# A nanobody against an addiction module antidote protein

The site on this addiction module antidote protein from Pseudomonadota posed a problem of mixed chemistry. Its helices displayed leucine, valine and alanine side chains among lysines, arginines and acidic residues, so a binder had to cover nonpolar surface while leaving nearby charges with water or a partner.

Target sequence: MSESGSSHDSLSPVDLKLLQKAFATGDQAVIVDALGVVARAKGMTAVAQATGVTRKALYIALGEGGNPRFSTLLAVADALGFRLQVAEKK

Starting nanobody: QVQLQESGGGLVQPGGSLRLSCSASGSILSLLLMGWYRQALGKQRELVANIFIRGFEFYIDSVKGRFTISRDNAKNMVYLQMNSLKPEDTAVYFCNAWPAKYSPDGNDDPYWGQGTQVTVSS

The two are predicted to dock like this:
């Protein structure tokens, strides 16, 4: 998480693994919390600019009890440097 | 504003155990995520474990099965139980926390403790 001052680097392996584990739970609250932490670590101003929403709106969407629109989720994924894929549920 | 203070570090032999504690000056129910990072001499600080307010725990692979993170909301404490310690666990361990709510002053920074030294040597 603690990287250089540049916000343009790819998603760190540790953060990617955190997000993968959070998404695997299928629990919206867990997923939103993990996204919020990774976004804050990257810089909420930069993420807000990349997603096209205000910092306040982003905090609400990715904060406690957040329920982001799917379009916001996709924009956040792009801003953080990952994409969503489907896998068979076993 | 929340202040974090670590304790419980020390010198221990390989295979030994230590329990780190992190006390918070305010209620940890206002904190979305608390966790432990460590920094070995000459290396970058790395995540060790996180515990989210709703109980989701995350561990890096090198500590899974050996370390357990927990929180005691009544005491405003977060703990790291470290078992089966190895020399490569030697580092300064930092407690950190991320607030749950947006601050009106716009401060996004996590809170950090001062660190506690853990030394594992034979």
């Amino acid at each position: 998480m603690s990287e250089s001052g540049s916000s343009h680097d790819s998603l760190s392996p540790v953060d990617l693994k955190l997000l993968q584990k959070a998404f695997a739970t299928g629990d919206q609250a867990v997923i939103v919390d993990a996204l919020g932490v990774v976004a804050r670590a990257k810089g909420m101003t930069a993420v807000a600019q990349a997603t096209g929403v205000t910092r306040k709106a982003l905090y609400i969407a990715l904060g406690e009890g957040g329920n982001p629109r799917f379009s916001t989720l996709l924009a956040v994924a792009d801003a953080l440097g990952f994409r969503l894929q489907v896998a068979e549920k076993k | 504003q929340v202040q974090l203070q670590e304790s419980g570090g020390g010198l221990v032999q390989p295979g030994g155990s230590l329990r780190l504690s992190c006390s918070a000056s305010g209620s940890i129910l206002s904190l979305l995520l608390m966790g432990w990072y460590r920094q070995a001499l000459g290396k970058q600080r790395e995540l060790v474990a996180n515990i989210f307010i709703r109980g989701f725990e995350f561990y890096i692979d090198s500590v899974k099965g050996r370390f357990t993170i927990s929180r005691d909301n009544a005491k405003n404490m977060v703990y790291l139980q470290m078992n089966s310690l190895k020399p490569e666990d030697t580092a300064v361990y930092f407690c950190n926390a991320w607030p749950a709510k947006y601050s009106p002053d716009g401060n996004d920074d996590p809170y950090w403790g001062q660190g506690t030294q853990v030394t594992v040597s034979s």

All structures and binding outcomes described here were computed, and none was measured. Numbering runs sequentially along each chain and follows no antibody scheme. Each trial mutated the best design so far, called the baseline, and its mutations were dropped unless noted otherwise.

## CDR2 and CDR3 across the site

Trial 1 changed binder phenylalanine 52 to tyrosine, arginine 54 to asparagine and aspartate 108 to methionine. On the target, Phe52 had touched Leu18, Asp33, Ala34 and Val37; Arg54 had hydrogen-bonded to Ala29 and paired with Asp33; and Asp108 had engaged Met44, Arg55 and Tyr59. The variant's affinity was estimated to be far lower than the baseline's. No reliable binding mode emerged. Lost salt bridges or a buried hydroxyl could have been responsible.

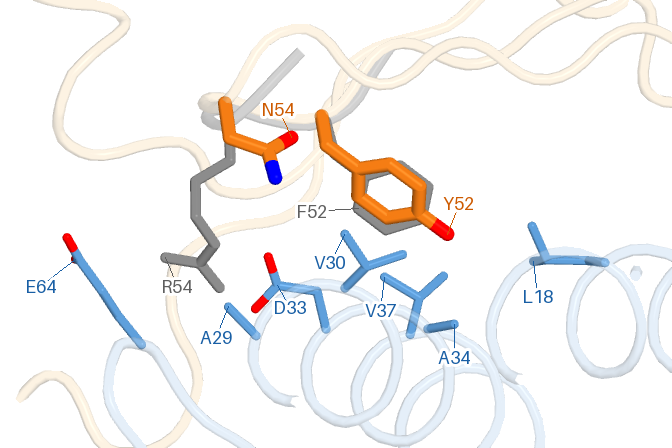
Phenylalanine 52 to tyrosine and arginine 54 to asparagine, overlaid on the earlier pose, with old side chains gray, new ones orange and target residues, including Leu18 and Asp33, blue. Here and below, any dashes link polar atoms that lie close in one sampled model; the discussion ignores those that don't recur across predictions.

Trial 2 changed binder lysine 101 to glutamate and tyrosine 102 to proline. Lys101 had lacked a stable partner, while Tyr102 had rested against target Lys56 and Tyr59. With this pair, predicted binding got better, and the variant became the baseline. Pro102 retained the Tyr59 contact and Glu101 stayed free. Proline may have stiffened CDR3, or the charge reversal may have suited this basic region.

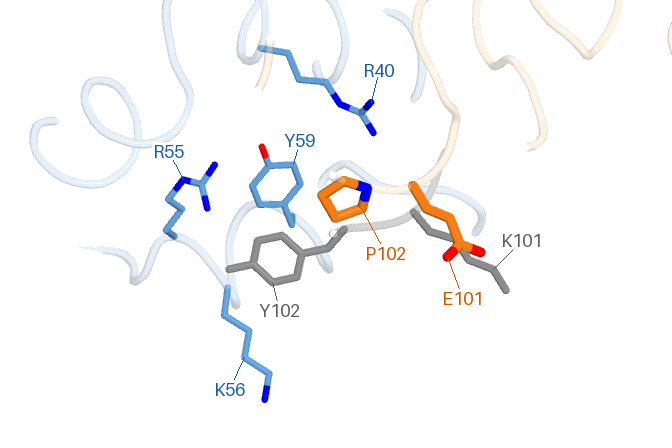
Tyrosine 102 to proline and lysine 101 to glutamate, with target Arg40, Arg55, Lys56 and Tyr59.

Trial 3 changed binder phenylalanine 52 to tryptophan and proline 110 to histidine. Phe52 had sat among target Leu18, Asp33, Ala34 and Val37, and Pro110 had grazed target Glu3. The computed verdict was far worse binding. Trp52 kept the same neighbors and His110 found no lasting partner, but binder Asp108 lost its packing against target Met44, salt bridge to Arg55 and hydrogen bond to Tyr59. Either mutation might have disturbed how CDR3 sat.

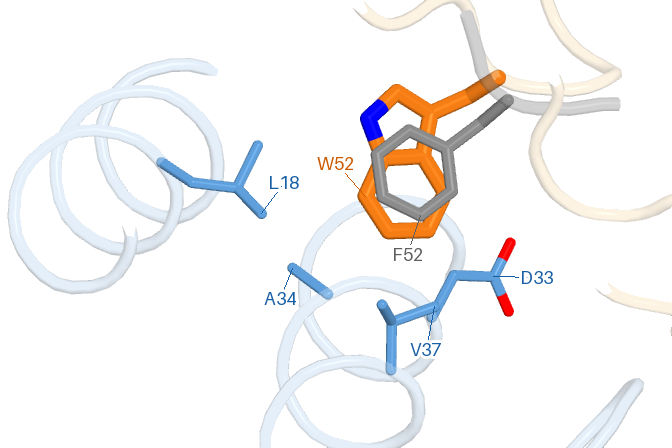
Phenylalanine 52 to tryptophan, with target Leu18, Asp33, Ala34 and Val37.

## The helical face and the surroundings of target Arg40

Trial 4 changed binder tryptophan 98, which had covered target Val37, Arg40 and Ala41, to tyrosine. The variant's affinity was estimated to be lower than the baseline's. Tyr98 reached only Arg40, suggesting that the broader indole ring was needed to span the adjacent nonpolar surface.

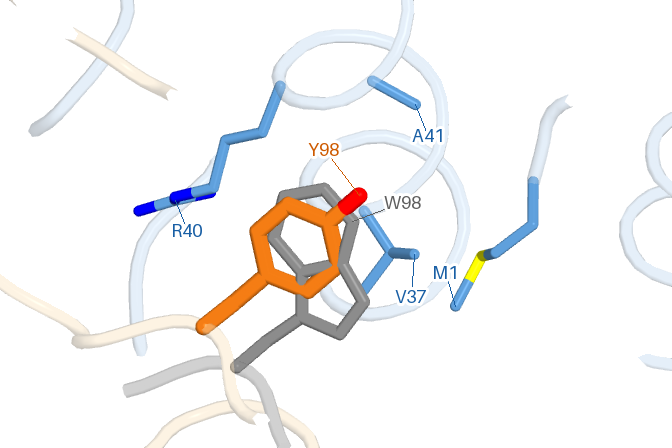
Tryptophan 98 to tyrosine, with target Val37, Arg40 and Ala41.

Trial 5 changed binder phenylalanine 56 to threonine and phenylalanine 58 to tyrosine. Phe56 had contacted target Leu18, Lys21, Ala22, Thr25 and Val30, and Phe58 had lain along target Val14, Lys17, Leu18 and Lys21. For these mutations, modelled binding got far worse. The nanobody shifted, leaving Thr56 just brushing Val30 and Tyr58 against Leu18 and Lys21. Reduced nonpolar coverage was a likely cause, though neither mutation was tested alone.

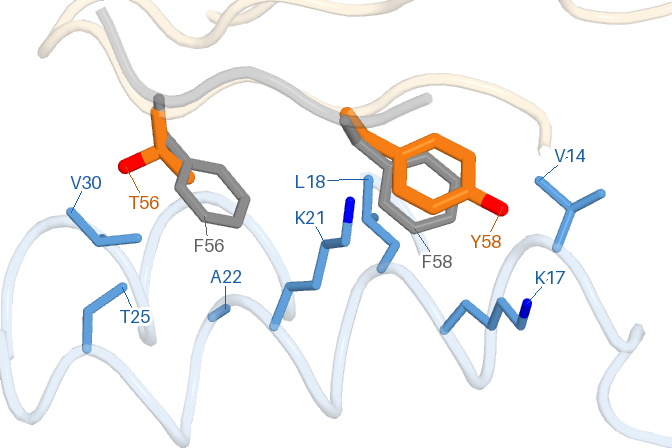
Phenylalanine 56 to threonine and phenylalanine 58 to tyrosine, with target Val14, Leu18, Lys21 and Val30.

Trial 6 changed binder leucine 32 to lysine, arginine 54 to valine and phenylalanine 56 to threonine. On the target, Leu32 had touched Asp33 and Val37, Arg54 had met Ala29 and Asp33, and Phe56 had covered the patch around Ala22. The prediction was far worse binding. The variant could not be placed with confidence. Removing an aromatic ring and bringing a charge near Val37 were both plausible costs.

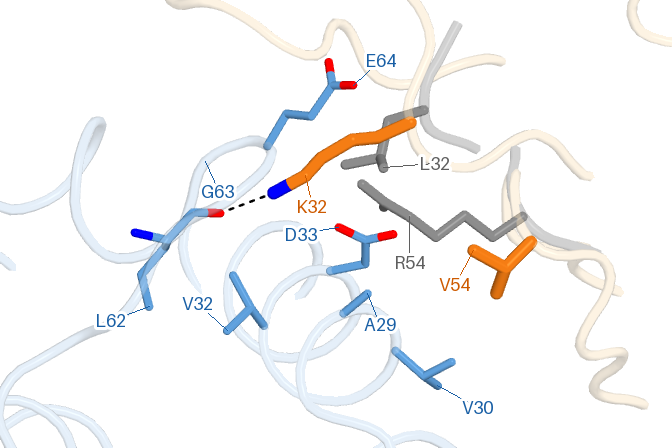
Leucine 32 to lysine and arginine 54 to valine, with target Ala29, Asp33 and Glu64.

Trial 7 changed binder alanine 100 to aspartate and glycine 106 to glutamate. Their backbones had hydrogen-bonded to target Arg40 and Arg55, respectively. Estimated affinity fell below the baseline's. Both bonds survived, Glu106 leaned on Arg55, and Asp100 gained a salt bridge to Arg40, contact with target Gly63 and Glu64, and a hydrogen bond to the Glu64 backbone. Repulsion from Glu64, or the cost of stripping water from the new carboxylates, may have outweighed those gains.

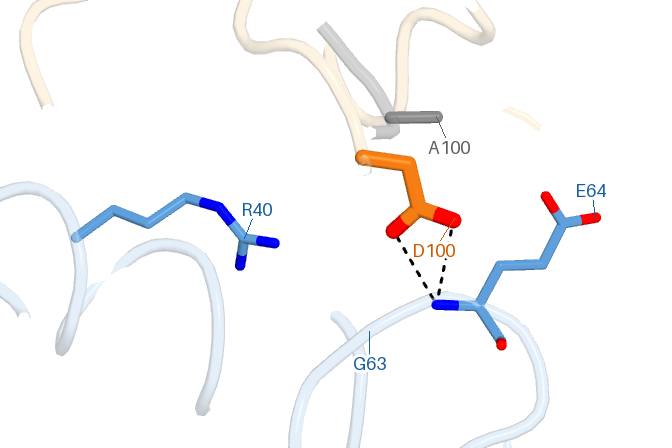
Alanine 100 to aspartate, with target Arg40, Gly63 and Glu64.

Trial 8 changed binder tryptophan 98, still spanning target Val37, Arg40 and Ala41, to phenylalanine. Here predicted binding got worse. Phe98 held Arg40 and Ala41 but, like tyrosine, missed Val37. That shared loss pointed to ring size more than to tyrosine's hydroxyl.

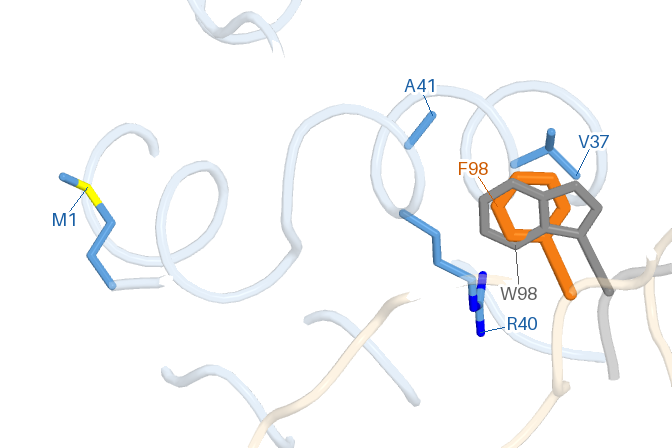
Tryptophan 98 to phenylalanine, with target Val37, Arg40 and Ala41.

Trial 9 changed binder phenylalanine 56 to glycine, removing the ring that had met target Leu18, Lys21, Ala22, Thr25 and Val30. The computed call was weaker binding. The nanobody settled differently, with Gly56 only skimming target Asp33. Binder Leu32 left target Asp33 and Val37 for Glu64, and binder Phe52 lost Leu18. The ring therefore seemed to help position its neighbors as well as bury surface.

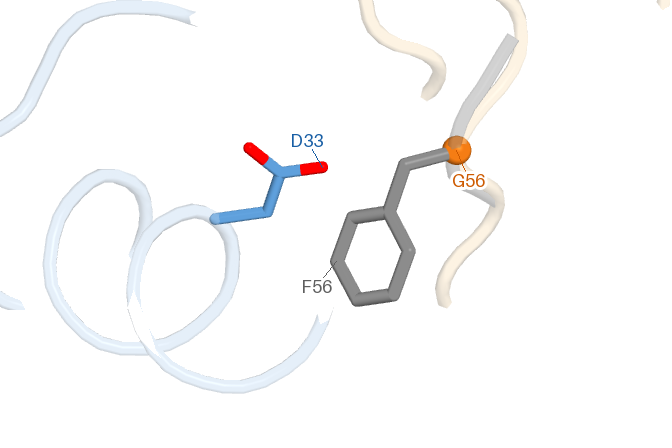
Phenylalanine 56 to glycine near target Asp33, with the old binder superimposed on the new pose.

Trial 10 changed binder leucine 33, which had rested on target Val37, to glycine. This variant's affinity was estimated to be lower than the baseline's. Gly33 made no persistent contact, although binder Leu32 picked up target Gly36 and Arg40. Losing the entire side chain may have left a gap or made CDR1 too flexible.

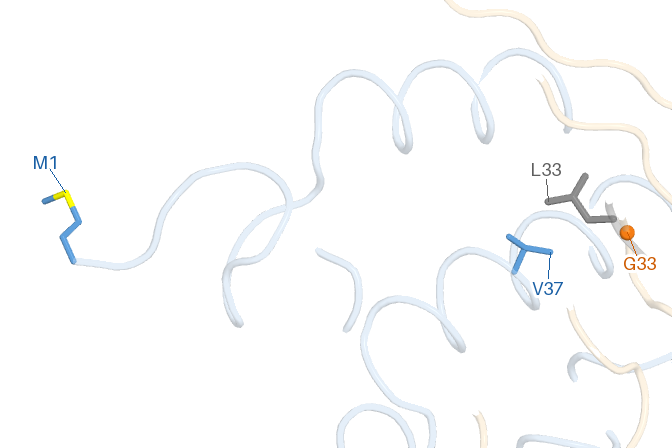
Leucine 33 to glycine, with target Met1 and Val37.

Trial 11 changed binder phenylalanine 58 to lysine and proline 99 to tyrosine. Phe58 had lain against target Val14, Lys17, Leu18 and Lys21, and the Pro99 backbone had hydrogen-bonded to target Arg40. With both mutations, predicted binding got far worse. No dependable structure of the complex resulted. Lysine may have been repelled by the target's lysines, and replacing proline may have loosened CDR3.

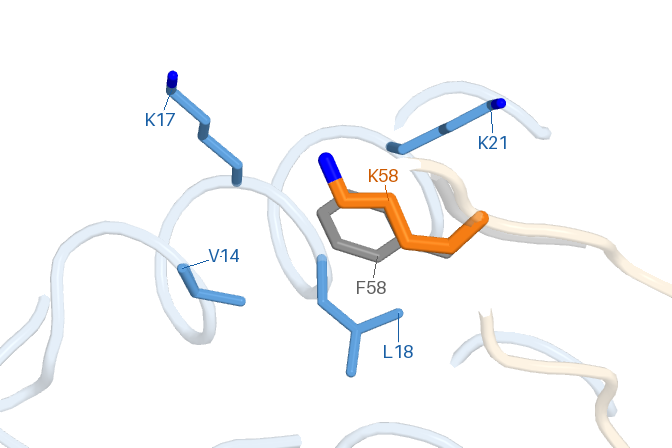
Phenylalanine 58 to lysine, overlaid on the earlier pose, with target Val14, Lys17, Leu18 and Lys21.

## The rim around target Arg55, Glu64 and Asp33

Trial 12 changed binder alanine 100 to leucine. Ala100 had engaged target Arg40 through a backbone hydrogen bond. The modelled verdict was better binding, and the mutation joined the baseline. Leu100 kept that bond and packed against target Glu64, although binder Glu101 now lay near the same acid. Leucine probably helped by covering more surface without the negative charge that aspartate had brought.

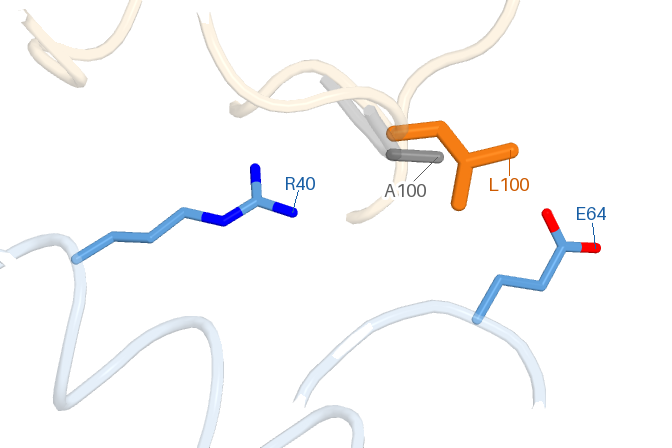
Alanine 100 to leucine, with target Arg40 and Glu64.

Trial 13 changed binder leucine 31 to methionine and asparagine 107 to serine. Leu31 had made no regular contact, and Asn107 had only brushed target Arg55. Affinity was estimated to be lower than the baseline's. Met31 remained unengaged, the Ser107 backbone hydrogen-bonded to Arg55, and binder Phe56 lost target Leu18. These contacts did not clearly explain the result.

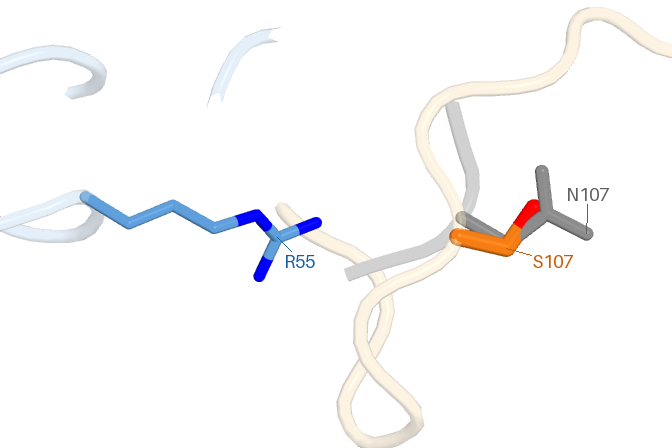
Asparagine 107 to serine, with target Arg55.

Trial 14 changed binder leucine 33 to alanine, serine 103 to arginine and asparagine 107 to serine. Leu33 had packed against target Val37, while the other two had grazed target Arg55. For this combination, predicted binding got better, and all three mutations were carried forward. Ala33 was just within reach of Val37, Arg103 had no fixed partner, and Ser107 skimmed target Arg55 and Tyr59.

Elsewhere, binder Leu32 gained target Gly36 and Arg40, binder Leu100 gained target Gly63, and binder Glu101 no longer sat near target Glu64, though Phe56 again lost Leu18. Alanine may have let Leu32 settle in without glycine's flexibility, but its contribution was not isolated.

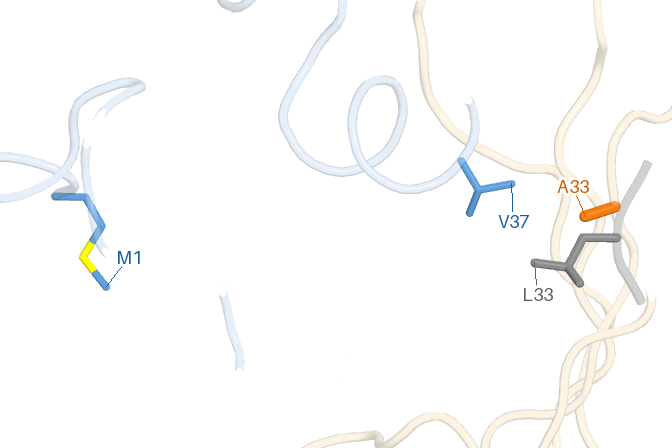
Leucine 33 to alanine, with target Met1 and Val37.

Trial 15 changed binder glutamate 101 to aspartate and aspartate 108 to asparagine. Glu101 had lightly touched target Tyr59. Asp108 had packed against target Gly43 and Met44, formed a salt bridge with Arg55, and hydrogen-bonded to Tyr59 and the backbone of Met44 and Thr45. The computed call was far weaker binding. Asp101 had no stable contact. Asn108 touched target Arg40, Met44 and Tyr59 and kept the tyrosine hydrogen bond, but lost the salt bridge and backbone bonds. This suggested a pocket suited to a carboxylate, although the other mutation could have contributed.

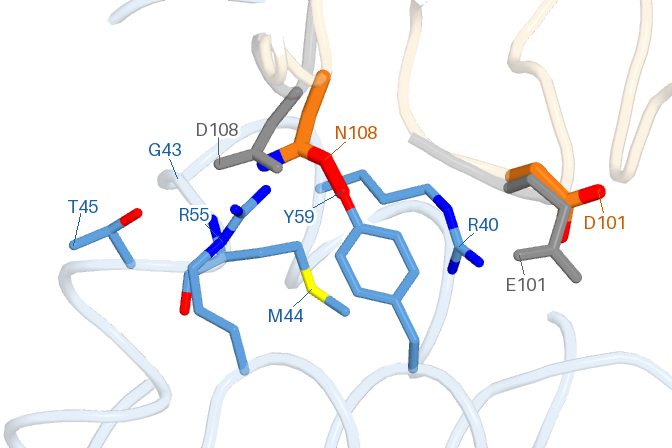
Aspartate 108 to asparagine and glutamate 101 to aspartate, with target Met44, Thr45, Arg55 and Tyr59.

Trial 16 changed binder leucine 31 to methionine and arginine 54 to threonine. Leu31 had still lacked a partner, while Arg54 had touched target Ala29 and formed a salt bridge with Asp33. The variant's affinity was estimated to be higher, and it became the baseline. Thr54 kept Ala29 without the salt bridge, Met31 stayed free, and binder Ile53 reached target Glu64. The ion pair may have been worth little after the cost of immobilizing arginine, though the gain could not be assigned to either mutation.

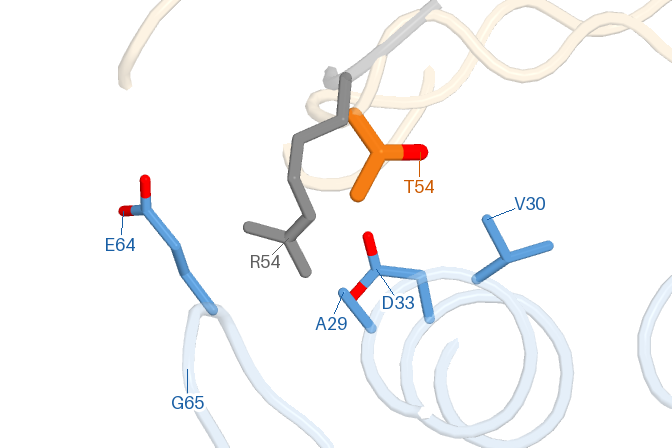
Arginine 54 to threonine, with target Ala29, Val30, Asp33 and Glu64.

Trial 17 changed binder leucine 100 to lysine. Leu100 had contacted target Gly63 and Glu64 while its backbone bonded to Arg40. With this mutation, predicted binding stayed about where it was, and the baseline kept leucine. Lys100 preserved the backbone bond and Glu64 packing and added a salt bridge to Glu64, but lost Gly63. Binder Leu32 also lost Arg40 while gaining Gly63 and Glu64. The gains and losses apparently balanced.

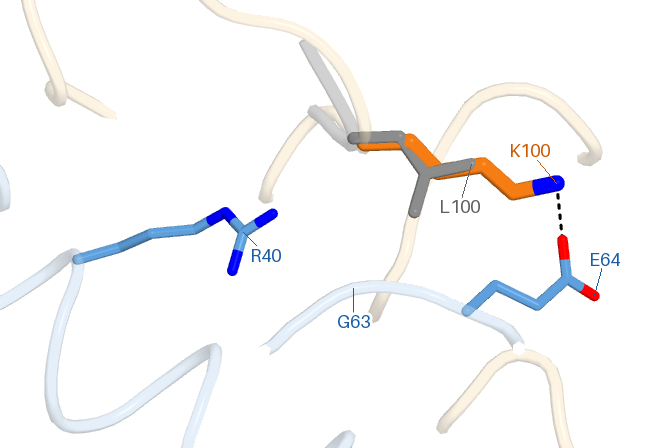
Leucine 100 to lysine, with target Arg40, Gly63 and Glu64.

Trial 18 changed binder alanine 33 to glycine and threonine 54 to arginine. Ala33 had made marginal contact with target Val37, and Thr54 had rested on target Ala29. The prediction was worse binding. Gly33 still grazed Val37, and Arg54 paired again with target Asp33 and hydrogen-bonded to the Ala29 backbone, while binder Phe56 lost target Thr25. The result fitted both a cost for glycine and little benefit from that salt bridge.

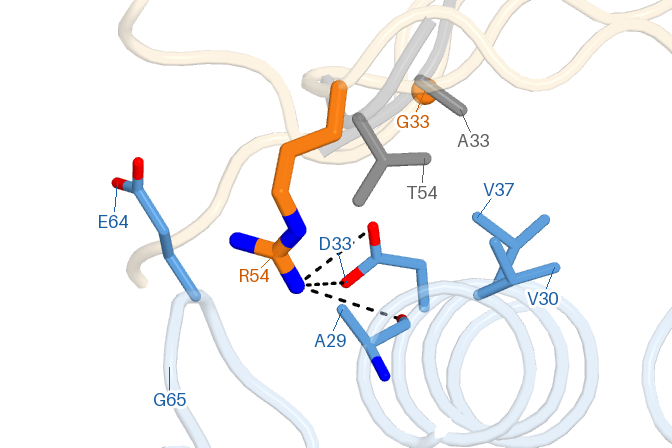
Threonine 54 to arginine and alanine 33 to glycine, with target Ala29, Asp33 and Val37.

## The whole interface

The best design came from trial 16. It differed from the start by Met31, Ala33, Thr54, Leu100, Glu101, Pro102, Arg103 and Ser107. It was predicted to bind far better than the starting nanobody, through a confidently modelled interface.

Final nanobody: QVQLQESGGGLVQPGGSLRLSCSASGSILSMLAMGWYRQALGKQRELVANIFITGFEFYIDSVKGRFTISRDNAKNMVYLQMNSLKPEDTAVYFCNAWPLEPRPDGSDDPYWGQGTQVTVSS

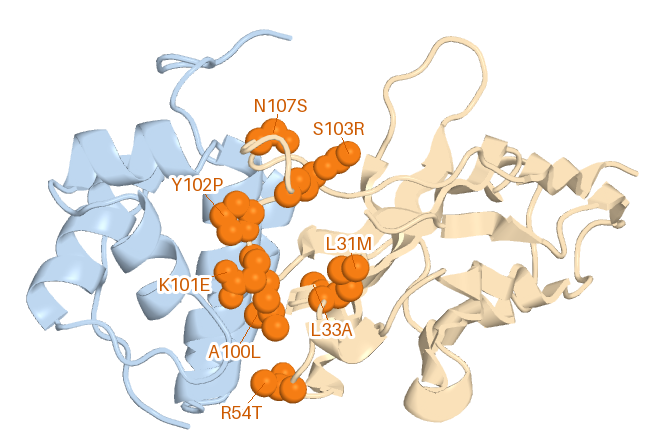
The final complex, with the target pale blue, the binder pale orange and side chains that differ from the start as orange spheres.

The predictions favored keeping the binder's aromatic core: Phe52, Phe56 and Phe58 over the target's nonpolar helical surface, and a full tryptophan at 98 across target Val37, Arg40 and Ala41, with binder Leu32 alongside. Single mutations supported this at 56 and 98, while the evidence at 32, 52 and 58 came from combinations. They also favored a binder carboxylate at 108 facing target Arg55 and Tyr59, with the CDR3 backbone bonds to target Arg40 and Arg55 intact.

At the rim, binder position 100 suited leucine or lysine, long side chains able to reach target Glu64. Alanine at 33, threonine at 54 and proline at 102 were favored within combinations. The predictions argued against glycine at 33 or 56 and smaller rings at 98, and less directly against lysine at 32 or 58, an acid at 100 or a neutral residue at 108. No variant that added a salt bridge improved predicted binding, so close packing around the existing anchors appeared to be what this target rewarded.